# Refining a nanobody against an Achromobacter Hpt domain-containing protein

Target sequence: LGRTLSELTGIAWESPAATGSAEDLKDGQAILDALRQTFLQSCKASLETLRHAQAQGDTAQLLAELHSLGGALNVFRVHDVARDCSELDQAVRQTGIAANAAAIDRLCDALRQMEQHLPPGT

Starting nanobody sequence: EVQLVESGGGLVQPGGSLRLSCAASDYIEGFAYLGWYRQAPGKGREFVAAILFNGPPDYADSVKGRFTISRDNSKNTVYLQMNSLRAEDTAVYYCAAVRLGDRPRLYWGQGTQVTVSS

Here is the predicted structure of the unmutated complex.
């Protein structure tokens, strides 16, 4: 693994700031657990979509996924990878998928690293 | 500080429909979690429905097929469409949201009363 999800996102995956009740703390923790799992599953799905679009030469699908992925990464505070998505979007628009294969591979590697924090059975 | 204001509650007959709205004081695109909970008198707060960013909507088993959660980012509003209402749906309905940051913040609305009665 090498890095925790907290280190990768910069988010403390604990209960959110409580409004003062035990019920709020329990509901907050359940919400954070669901968010963690959804984010990691989204990284896995994006990896699959990017690879499929790359293999098919489907520029429209690849650009749409970069846009969607960049938004999700910013919401989960993975800003450096989100910036990589934006830069790759611009590069692919200018020179196409094949000319940018190395950058696509690097992005997919970053997603694979985040995916490795998913619990078994995803 | 984000404020959430629910509206759309009221009195409705069994089998009827109602649409709840939750207006946010800030852009909802930045929220990682938007959801609805409910609390009937003398009971604990119960999950109803949620939209997690990039995930499909999630529902409590008791409301699946009858309730639909949705969002309209242009209006900063989350909706709960409630169909085929039953007496058991009577409760105060609360909107909930999480904004991620250095420390995640959980926001609750003040609630809107839904009463299902003949």

The target is an Hpt domain-containing protein from Achromobacter. At the binding site, its helices present a hydrophobic surface including Ile31, Leu35, Val75 and Phe76, bordered by acidic Glu23, Asp24 and Asp27 and by a loop around Ile11. All structures and binding effects here are model predictions, not experimental findings.

Each candidate adds binder substitutions to the best design so far. Numbering is sequential along each chain, without an antibody scheme.

## 1. G55N and L106F

Gly55 in CDR2 has no steady target contact, while Leu106 in CDR3 rests against target Pro16. Would this candidate bind better or worse than the starting design?

Result: Worse, by prediction. The model cannot place the binder reliably, and neither substitution can be blamed alone. The starting design stays.

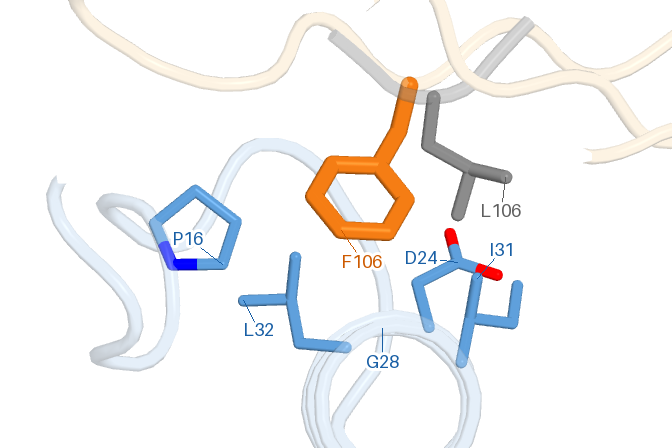
L106F near target Pro16, Ile31 and Leu32, with the old side chain gray, the new one orange and target residues blue. These views use one predicted model apiece and draw its polar contacts as dashes; a bond that most other predictions lack is treated as absent in the text.

## 2. F31L

The binder's Phe31, in CDR1, makes no consistent contact with the target. Does F31L damage binding?

Result: It doesn't; predicted binding improves, and F31L is carried forward. Leucine makes no consistent contact either, so the contacts do not explain the gain.

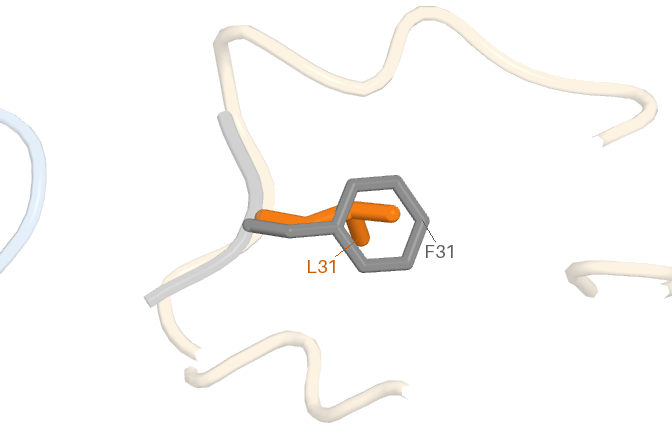
F31L, with no target residue close enough to be drawn.

## 3. L52F, P56K and P104A

In CDR2, Leu52 lies against target Ala34, Leu35 and Thr38, while Pro56 has no steady partner. In CDR3, Pro104 touches target Ile11 and Leu32 and shares a backbone hydrogen bond with Ala17. Are these substitutions harmful or helpful to the complex?

Result: Helpful, by a large predicted margin, and all three are kept. Binder Ala104 forms backbone hydrogen bonds with target Ala12 and Glu14 and meets Trp13. Phe52 keeps leucine's partners, Lys56 grazes target Gln41, and binder Phe53 gains target Leu35, Thr38 and Phe39 while losing Gly71. Replacing proline frees a backbone NH, which may help CDR3 pair with the target loop, but the credit cannot be divided.

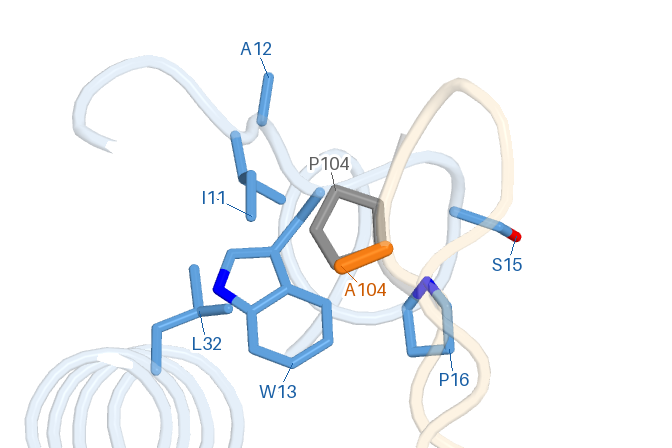
P104A beside target Ile11, Ala12, Trp13 and Leu32.

## 4. Y33S and L106Y

Tyr33 in CDR1 covers target Ile31 and Leu35, and Leu106 in CDR3 now touches target Trp13. Is there any binding benefit from this pair?

Result: None. It is a large predicted liability and is dropped. No dependable binding arrangement emerges. Serine may leave the hydrophobic helix uncovered, though L106Y could also be responsible.

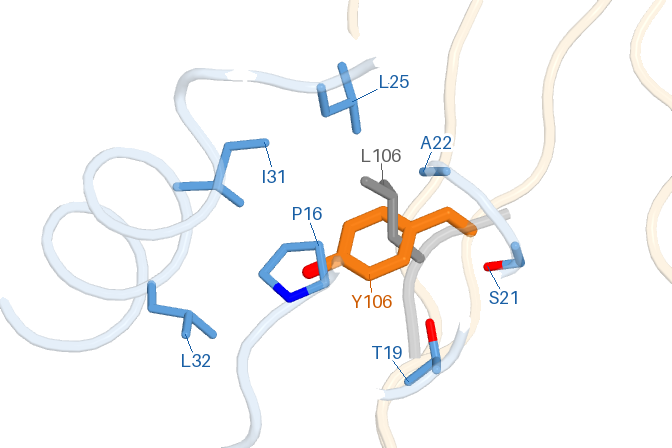
L106Y near target Pro16, Leu25, Ile31 and Leu32.

## 5. F53I

Phe53 in CDR2 sits between target helices, touching Leu35, Thr38, Phe39, Ser42, Ala72, Val75 and Phe76. Would the F53I candidate bind better or worse than the best design so far?

Result: Far worse, the model predicts, so Phe53 stays. Isoleucine retains only target Val75, probably because its short, branched side chain cannot fill the pocket. New framework contacts, Tyr37 with target Ile31 and Trp108 with target Asp27, do not compensate.

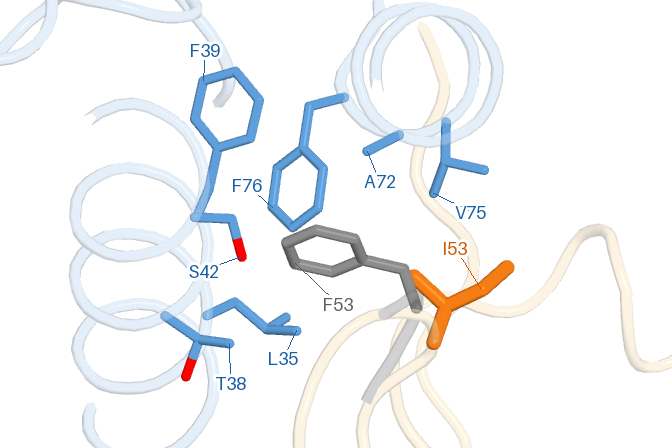
F53I among target Leu35, Phe39, Val75 and Phe76.

## 6. F52S

Phe52 in CDR2 lies across target Ala34, Leu35 and Thr38. Does F52S damage binding?

Result: It does; predicted binding suffers greatly, and Phe52 is retained. Serine only brushes target Leu35. Elsewhere, binder Tyr37 gains target Ile31, while binder Arg103 loses target Ala12. A small polar side chain seems unable to cover this largely nonpolar helix face.

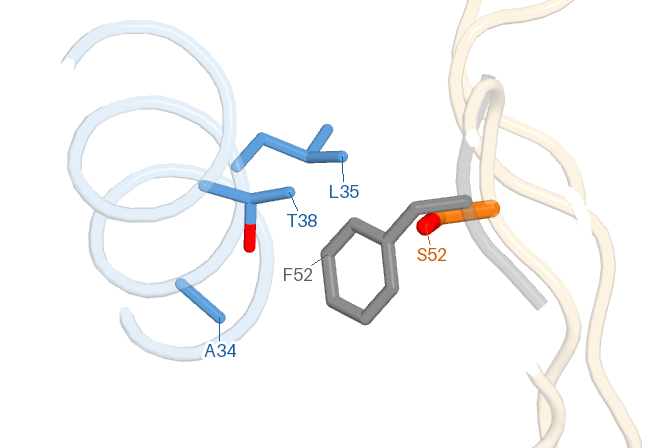
F52S facing target Ala34, Leu35 and Thr38.

## 7. F53L

Binder Phe53 spans the target pocket from Leu35 and Phe39 to Val75 and Phe76. Is leucine, which branches farther from the backbone than isoleucine, harmful or helpful here?

Result: Harmful, severely so in the prediction, and it is discarded. The binder's placement becomes uncertain, suggesting that hydrophobicity alone cannot replace the ring.

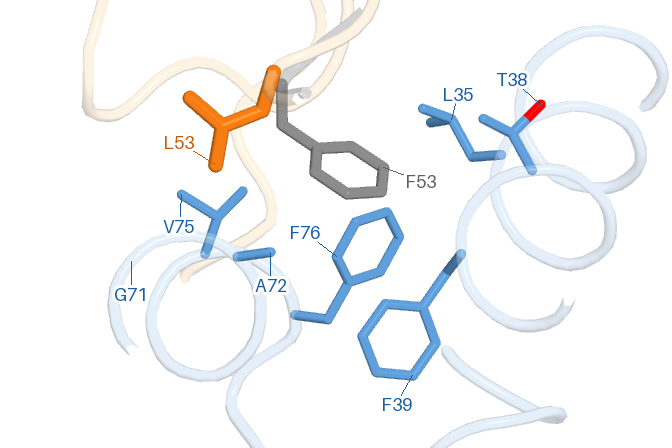
F53L with target Leu35, Phe39, Ala72 and Phe76.

## 8. F53M

Methionine puts a long, flexible side chain where the binder's Phe53 ring contacts the target helices. Is there any binding benefit from F53M?

Result: None. It is a major computed liability, with no reliably modelled complex, and Phe53 stays. Together with isoleucine and leucine, this suggests that the pocket favors a broad, flat aromatic group.

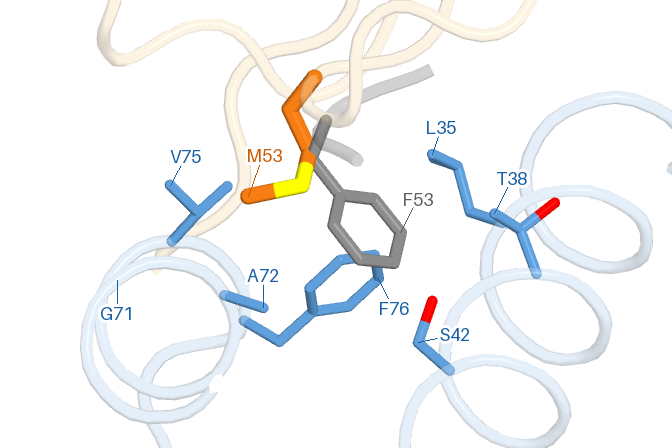
F53M near target Leu35, Thr38, Ser42 and Phe76.

## 9. V98I, G101T and R105T

In CDR3, Val98 contacts target Trp13, Ile31 and Leu35, Gly101 grazes target Arg77, and Arg105 leans on target Glu14. Would this candidate bind better or worse than the best design so far?

Result: Neither; predicted binding is about the same, and it is not adopted. The new residues make only glancing contacts. Binder Tyr37, Leu106 and Trp108 gain target Leu25, while framework Arg45 loses its hydrogen bond to target Glu23 and its salt bridge with Asp27. Gains and losses may cancel.

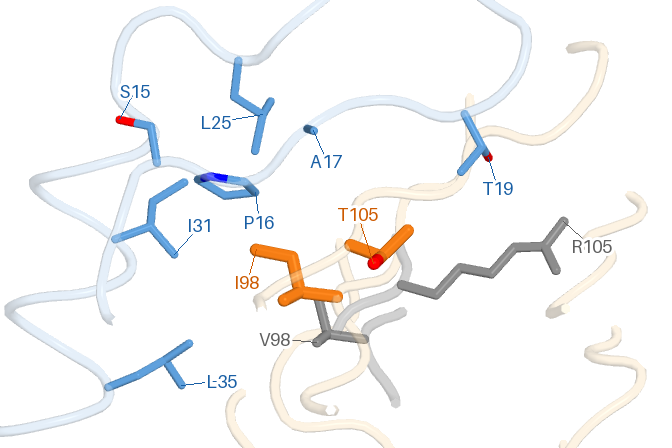
V98I and R105T near target Pro16, Ala17, Thr19 and Ile31.

## 10. Y33W

Tyr33 in CDR1 rests on target Ile31 and Leu35. Is Y33W harmful or helpful to the complex?

Result: Neither; it is modelled as roughly neutral, so Tyr33 remains. Tryptophan touches the same residues, suggesting that either ring covers this patch and extra size adds little.

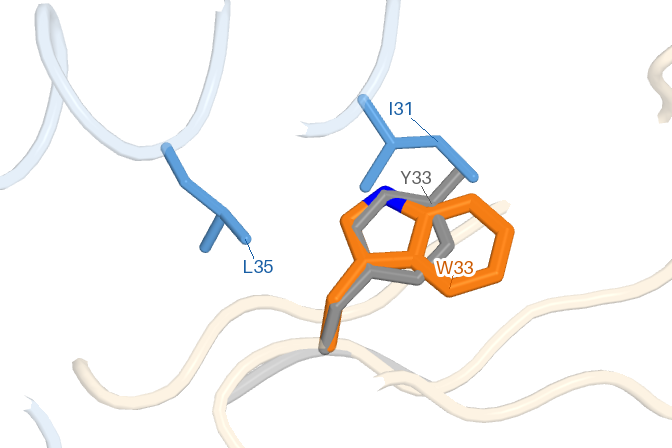
Y33W against target Ile31 and Leu35.

## 11. A104L and R105H

In CDR3, Ala104 hydrogen-bonds to the backbone of target Ala12 and Glu14 and touches Trp13, while Arg105 meets target Glu14. Does this pair bring any binding benefit?

Result: No predicted benefit and no harm; the best design so far stands. Leu104 trades the loop contacts for target Ile31 and Leu32, His105 has no steady partner, and binder Val98 and Arg103 also lose loop contacts. Hydrophobic packing may offset the lost backbone pairing.

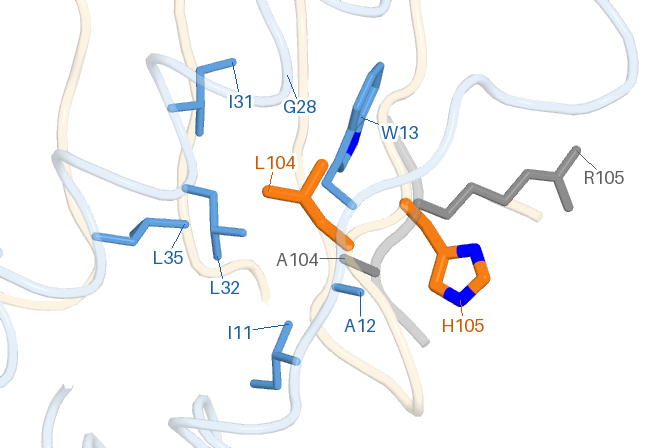
A104L and R105H with target Ala12, Trp13, Ile31 and Leu32.

## 12. Y33L and F52L

Tyr33 in CDR1 touches target Ile31 and Leu35, and Phe52 in CDR2 touches target Ala34, Leu35 and Thr38. Is there any binding benefit from leucine at both positions?

Result: None. The pair is a predicted liability and is set aside. Leu33 keeps only target Leu35, and Leu52 just skims the helix. Other binder residues pick up target Ile31, but Arg45 loses target Glu23 and Asp27. Leucines probably cover the helix less fully than rings, though their separate effects are unknown.

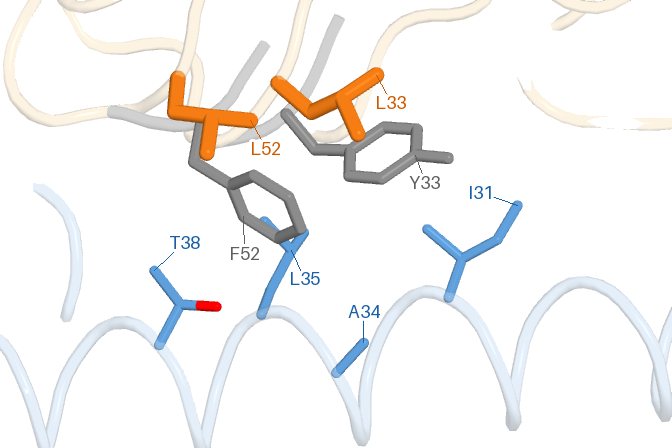
F52L and Y33L beside target Ile31, Ala34, Leu35 and Thr38.

## 13. E29F, R105V and L106Y

Glu29 in CDR1 brushes target Val75. In CDR3, Arg105 contacts target Glu14 and Leu106 contacts target Trp13. Would this candidate bind better or worse than the best design so far?

Result: Far worse in the model, and it is dropped. The complex is too uncertain to interpret. L106Y also appears in candidate 4, which casts suspicion on it without isolating it.

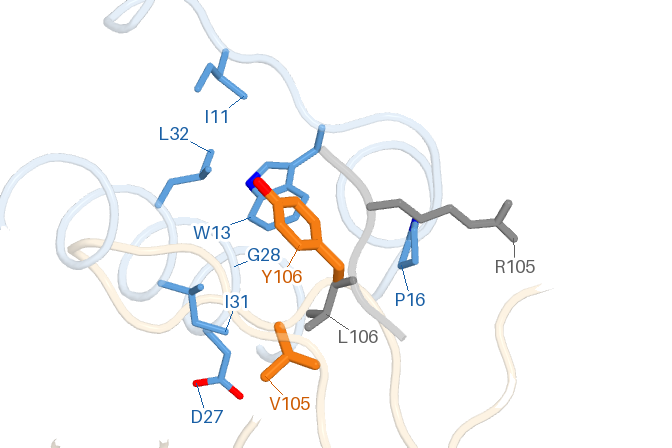
L106Y and R105V, laid onto the earlier design's pose, near target Trp13, Pro16 and Ile31.

## 14. A32T and N54S

Ala32 in CDR1 sits against target Leu35, while Asn54 in CDR2 lightly touches target Thr38 and Ser42. Do these substitutions damage binding?

Result: They do; computed binding suffers badly, and neither is kept. Thr32 contacts target Val75 instead, Ser54 grazes target Thr38, and binder Phe53 loses target Leu35 and Val75. The larger threonine may crowd that ring, although N54S could contribute.

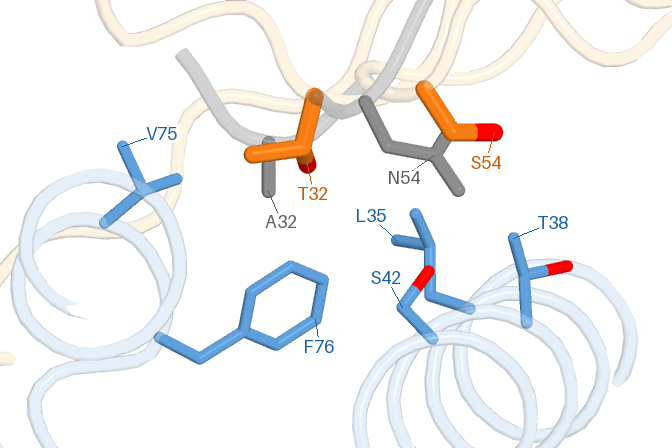
A32T and N54S near target Leu35, Thr38, Ser42 and Val75.

## 15. F53M, A104S and L106I

Phe53 in CDR2 fills the pocket between target helices. In CDR3, Ala104 pairs with target Ala12 and Glu14, and both it and Leu106 touch target Trp13. Is this combination harmful or helpful?

Result: Harmful, by a large predicted margin, and it is discarded. The binder shifts: Met53 holds only target Val75, Ser104 loses the backbone pairing, and Ile106 moves to target Gly28. A new backbone hydrogen bond from Gly101 to target Ala12 does not rescue it. Given candidate 8, F53M alone could explain the loss.

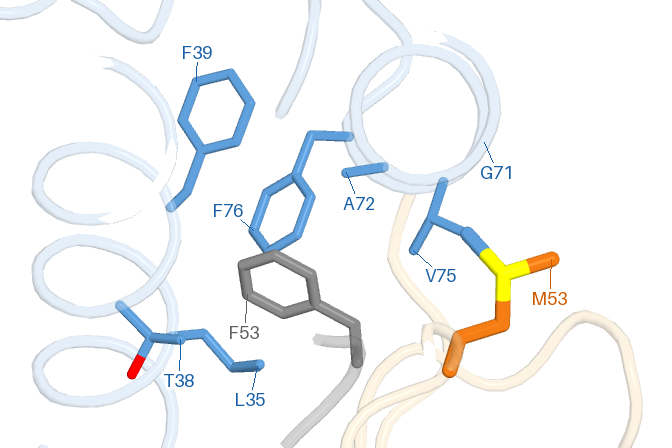
F53M among target Leu35, Phe39, Val75 and Phe76.

## 16. G101A

Gly101 in CDR3 makes only slight contact with target Arg77. Is there any binding benefit from G101A?

Result: No benefit and no harm are predicted, so glycine stays. Alanine makes the same slight contact, and its methyl group apparently finds little to engage.

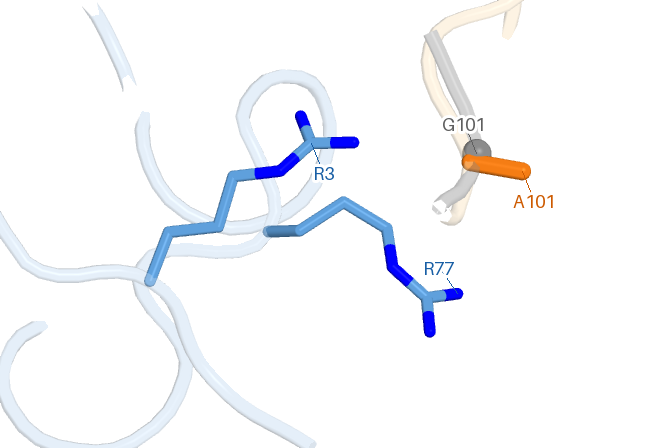
G101A near target Arg3 and Arg77.

## 17. P57T and L100I

Pro57 in CDR2 has no steady target partner, while Leu100 in CDR3 contacts target Ile11 and Phe76. Would this candidate bind better or worse than the best design so far?

Result: Better, by prediction, and both substitutions are carried forward. Ile100 keeps target Phe76 and gains a backbone hydrogen bond to Arg77, while Thr57 still lacks a partner. Binder Lys56 gains a hydrogen bond to target Thr38, and Phe53 loses target Val75. Small loop adjustments from either substitution may allow the new bonds.

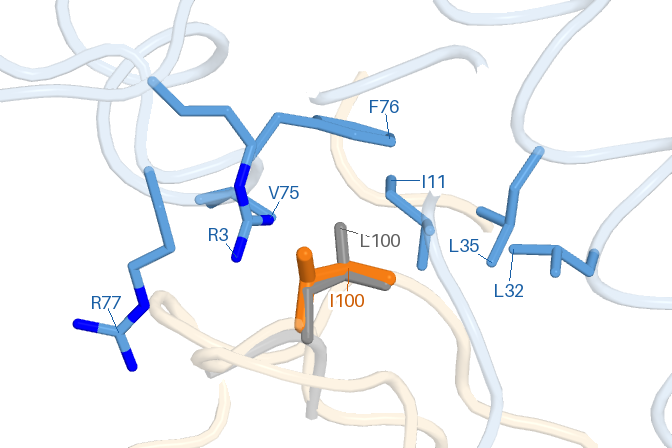
L100I with target Ile11, Phe76 and Arg77.

## 18. F52W, R103V and A104V

Phe52 in CDR2 covers target Ala34, Leu35 and Thr38. In CDR3, Arg103 lies along target Ala12, Trp13 and Glu14, and Ala104 pairs with that loop's backbone. Do these substitutions damage binding?

Result: They do; predicted binding falls sharply, and none is kept. Trp52 loses target Thr38, Val103 retains only target Glu14, and Val104 touches target Trp13 and Leu32 without backbone pairing. The Lys56 hydrogen bond also disappears. The fit probably worsens at both helix and loop, but no single cause is isolated.

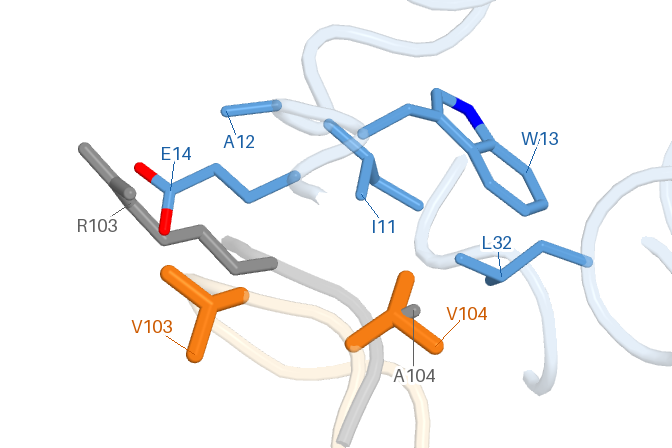
A104V and R103V beside target Ala12, Trp13, Glu14 and Leu32.

## What this target wants from a binder

The best design overall carries F31L, L52F, P56K, P57T, L100I and P104A. It has a confidently modelled interface and is predicted to bind far better than the start.

Final sequence: EVQLVESGGGLVQPGGSLRLSCAASDYIEGLAYLGWYRQAPGKGREFVAAIFFNGKTDYADSVKGRFTISRDNSKNTVYLQMNSLRAEDTAVYYCAAVRIGDRARLYWGQGTQVTVSS

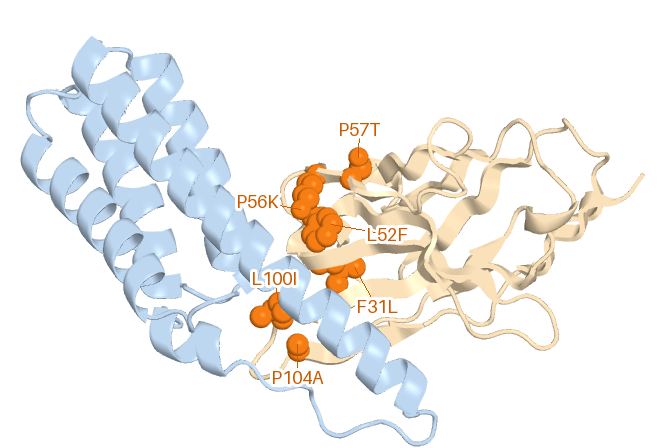
The whole final complex, with the target pale blue, the binder pale orange and side chains that differ from the start as orange spheres.

The predictions favor aromatic coverage of the target helices around Leu35. The clearest preference is phenylalanine at binder position 53, reaching target Phe39 and Phe76. Beside it, they favor phenylalanine at 52, tyrosine or tryptophan at 33, and probably a small residue at 32.

In CDR3, the favored design has alanine at 104, pairing with the backbone of target Ala12 and Glu14, although leucine is tolerated alongside R105H. Binder Val98 and Ile100 add hydrophobic contact, and Arg103 lines the target loop. Polar contacts complete the rim: binder Arg45 with target Asp24 and Asp27, Lys56 with target Thr38, Arg105 with target Glu14, and the CDR3 backbone with target Arg3 and Arg77.

The predictions argue most directly against isoleucine, leucine or methionine at binder position 53 and serine at 52. Aromatics at 106, nonaromatic residues at 33, threonine at 32 and valines at 103 and 104 also merit caution, though each appears only alongside other substitutions.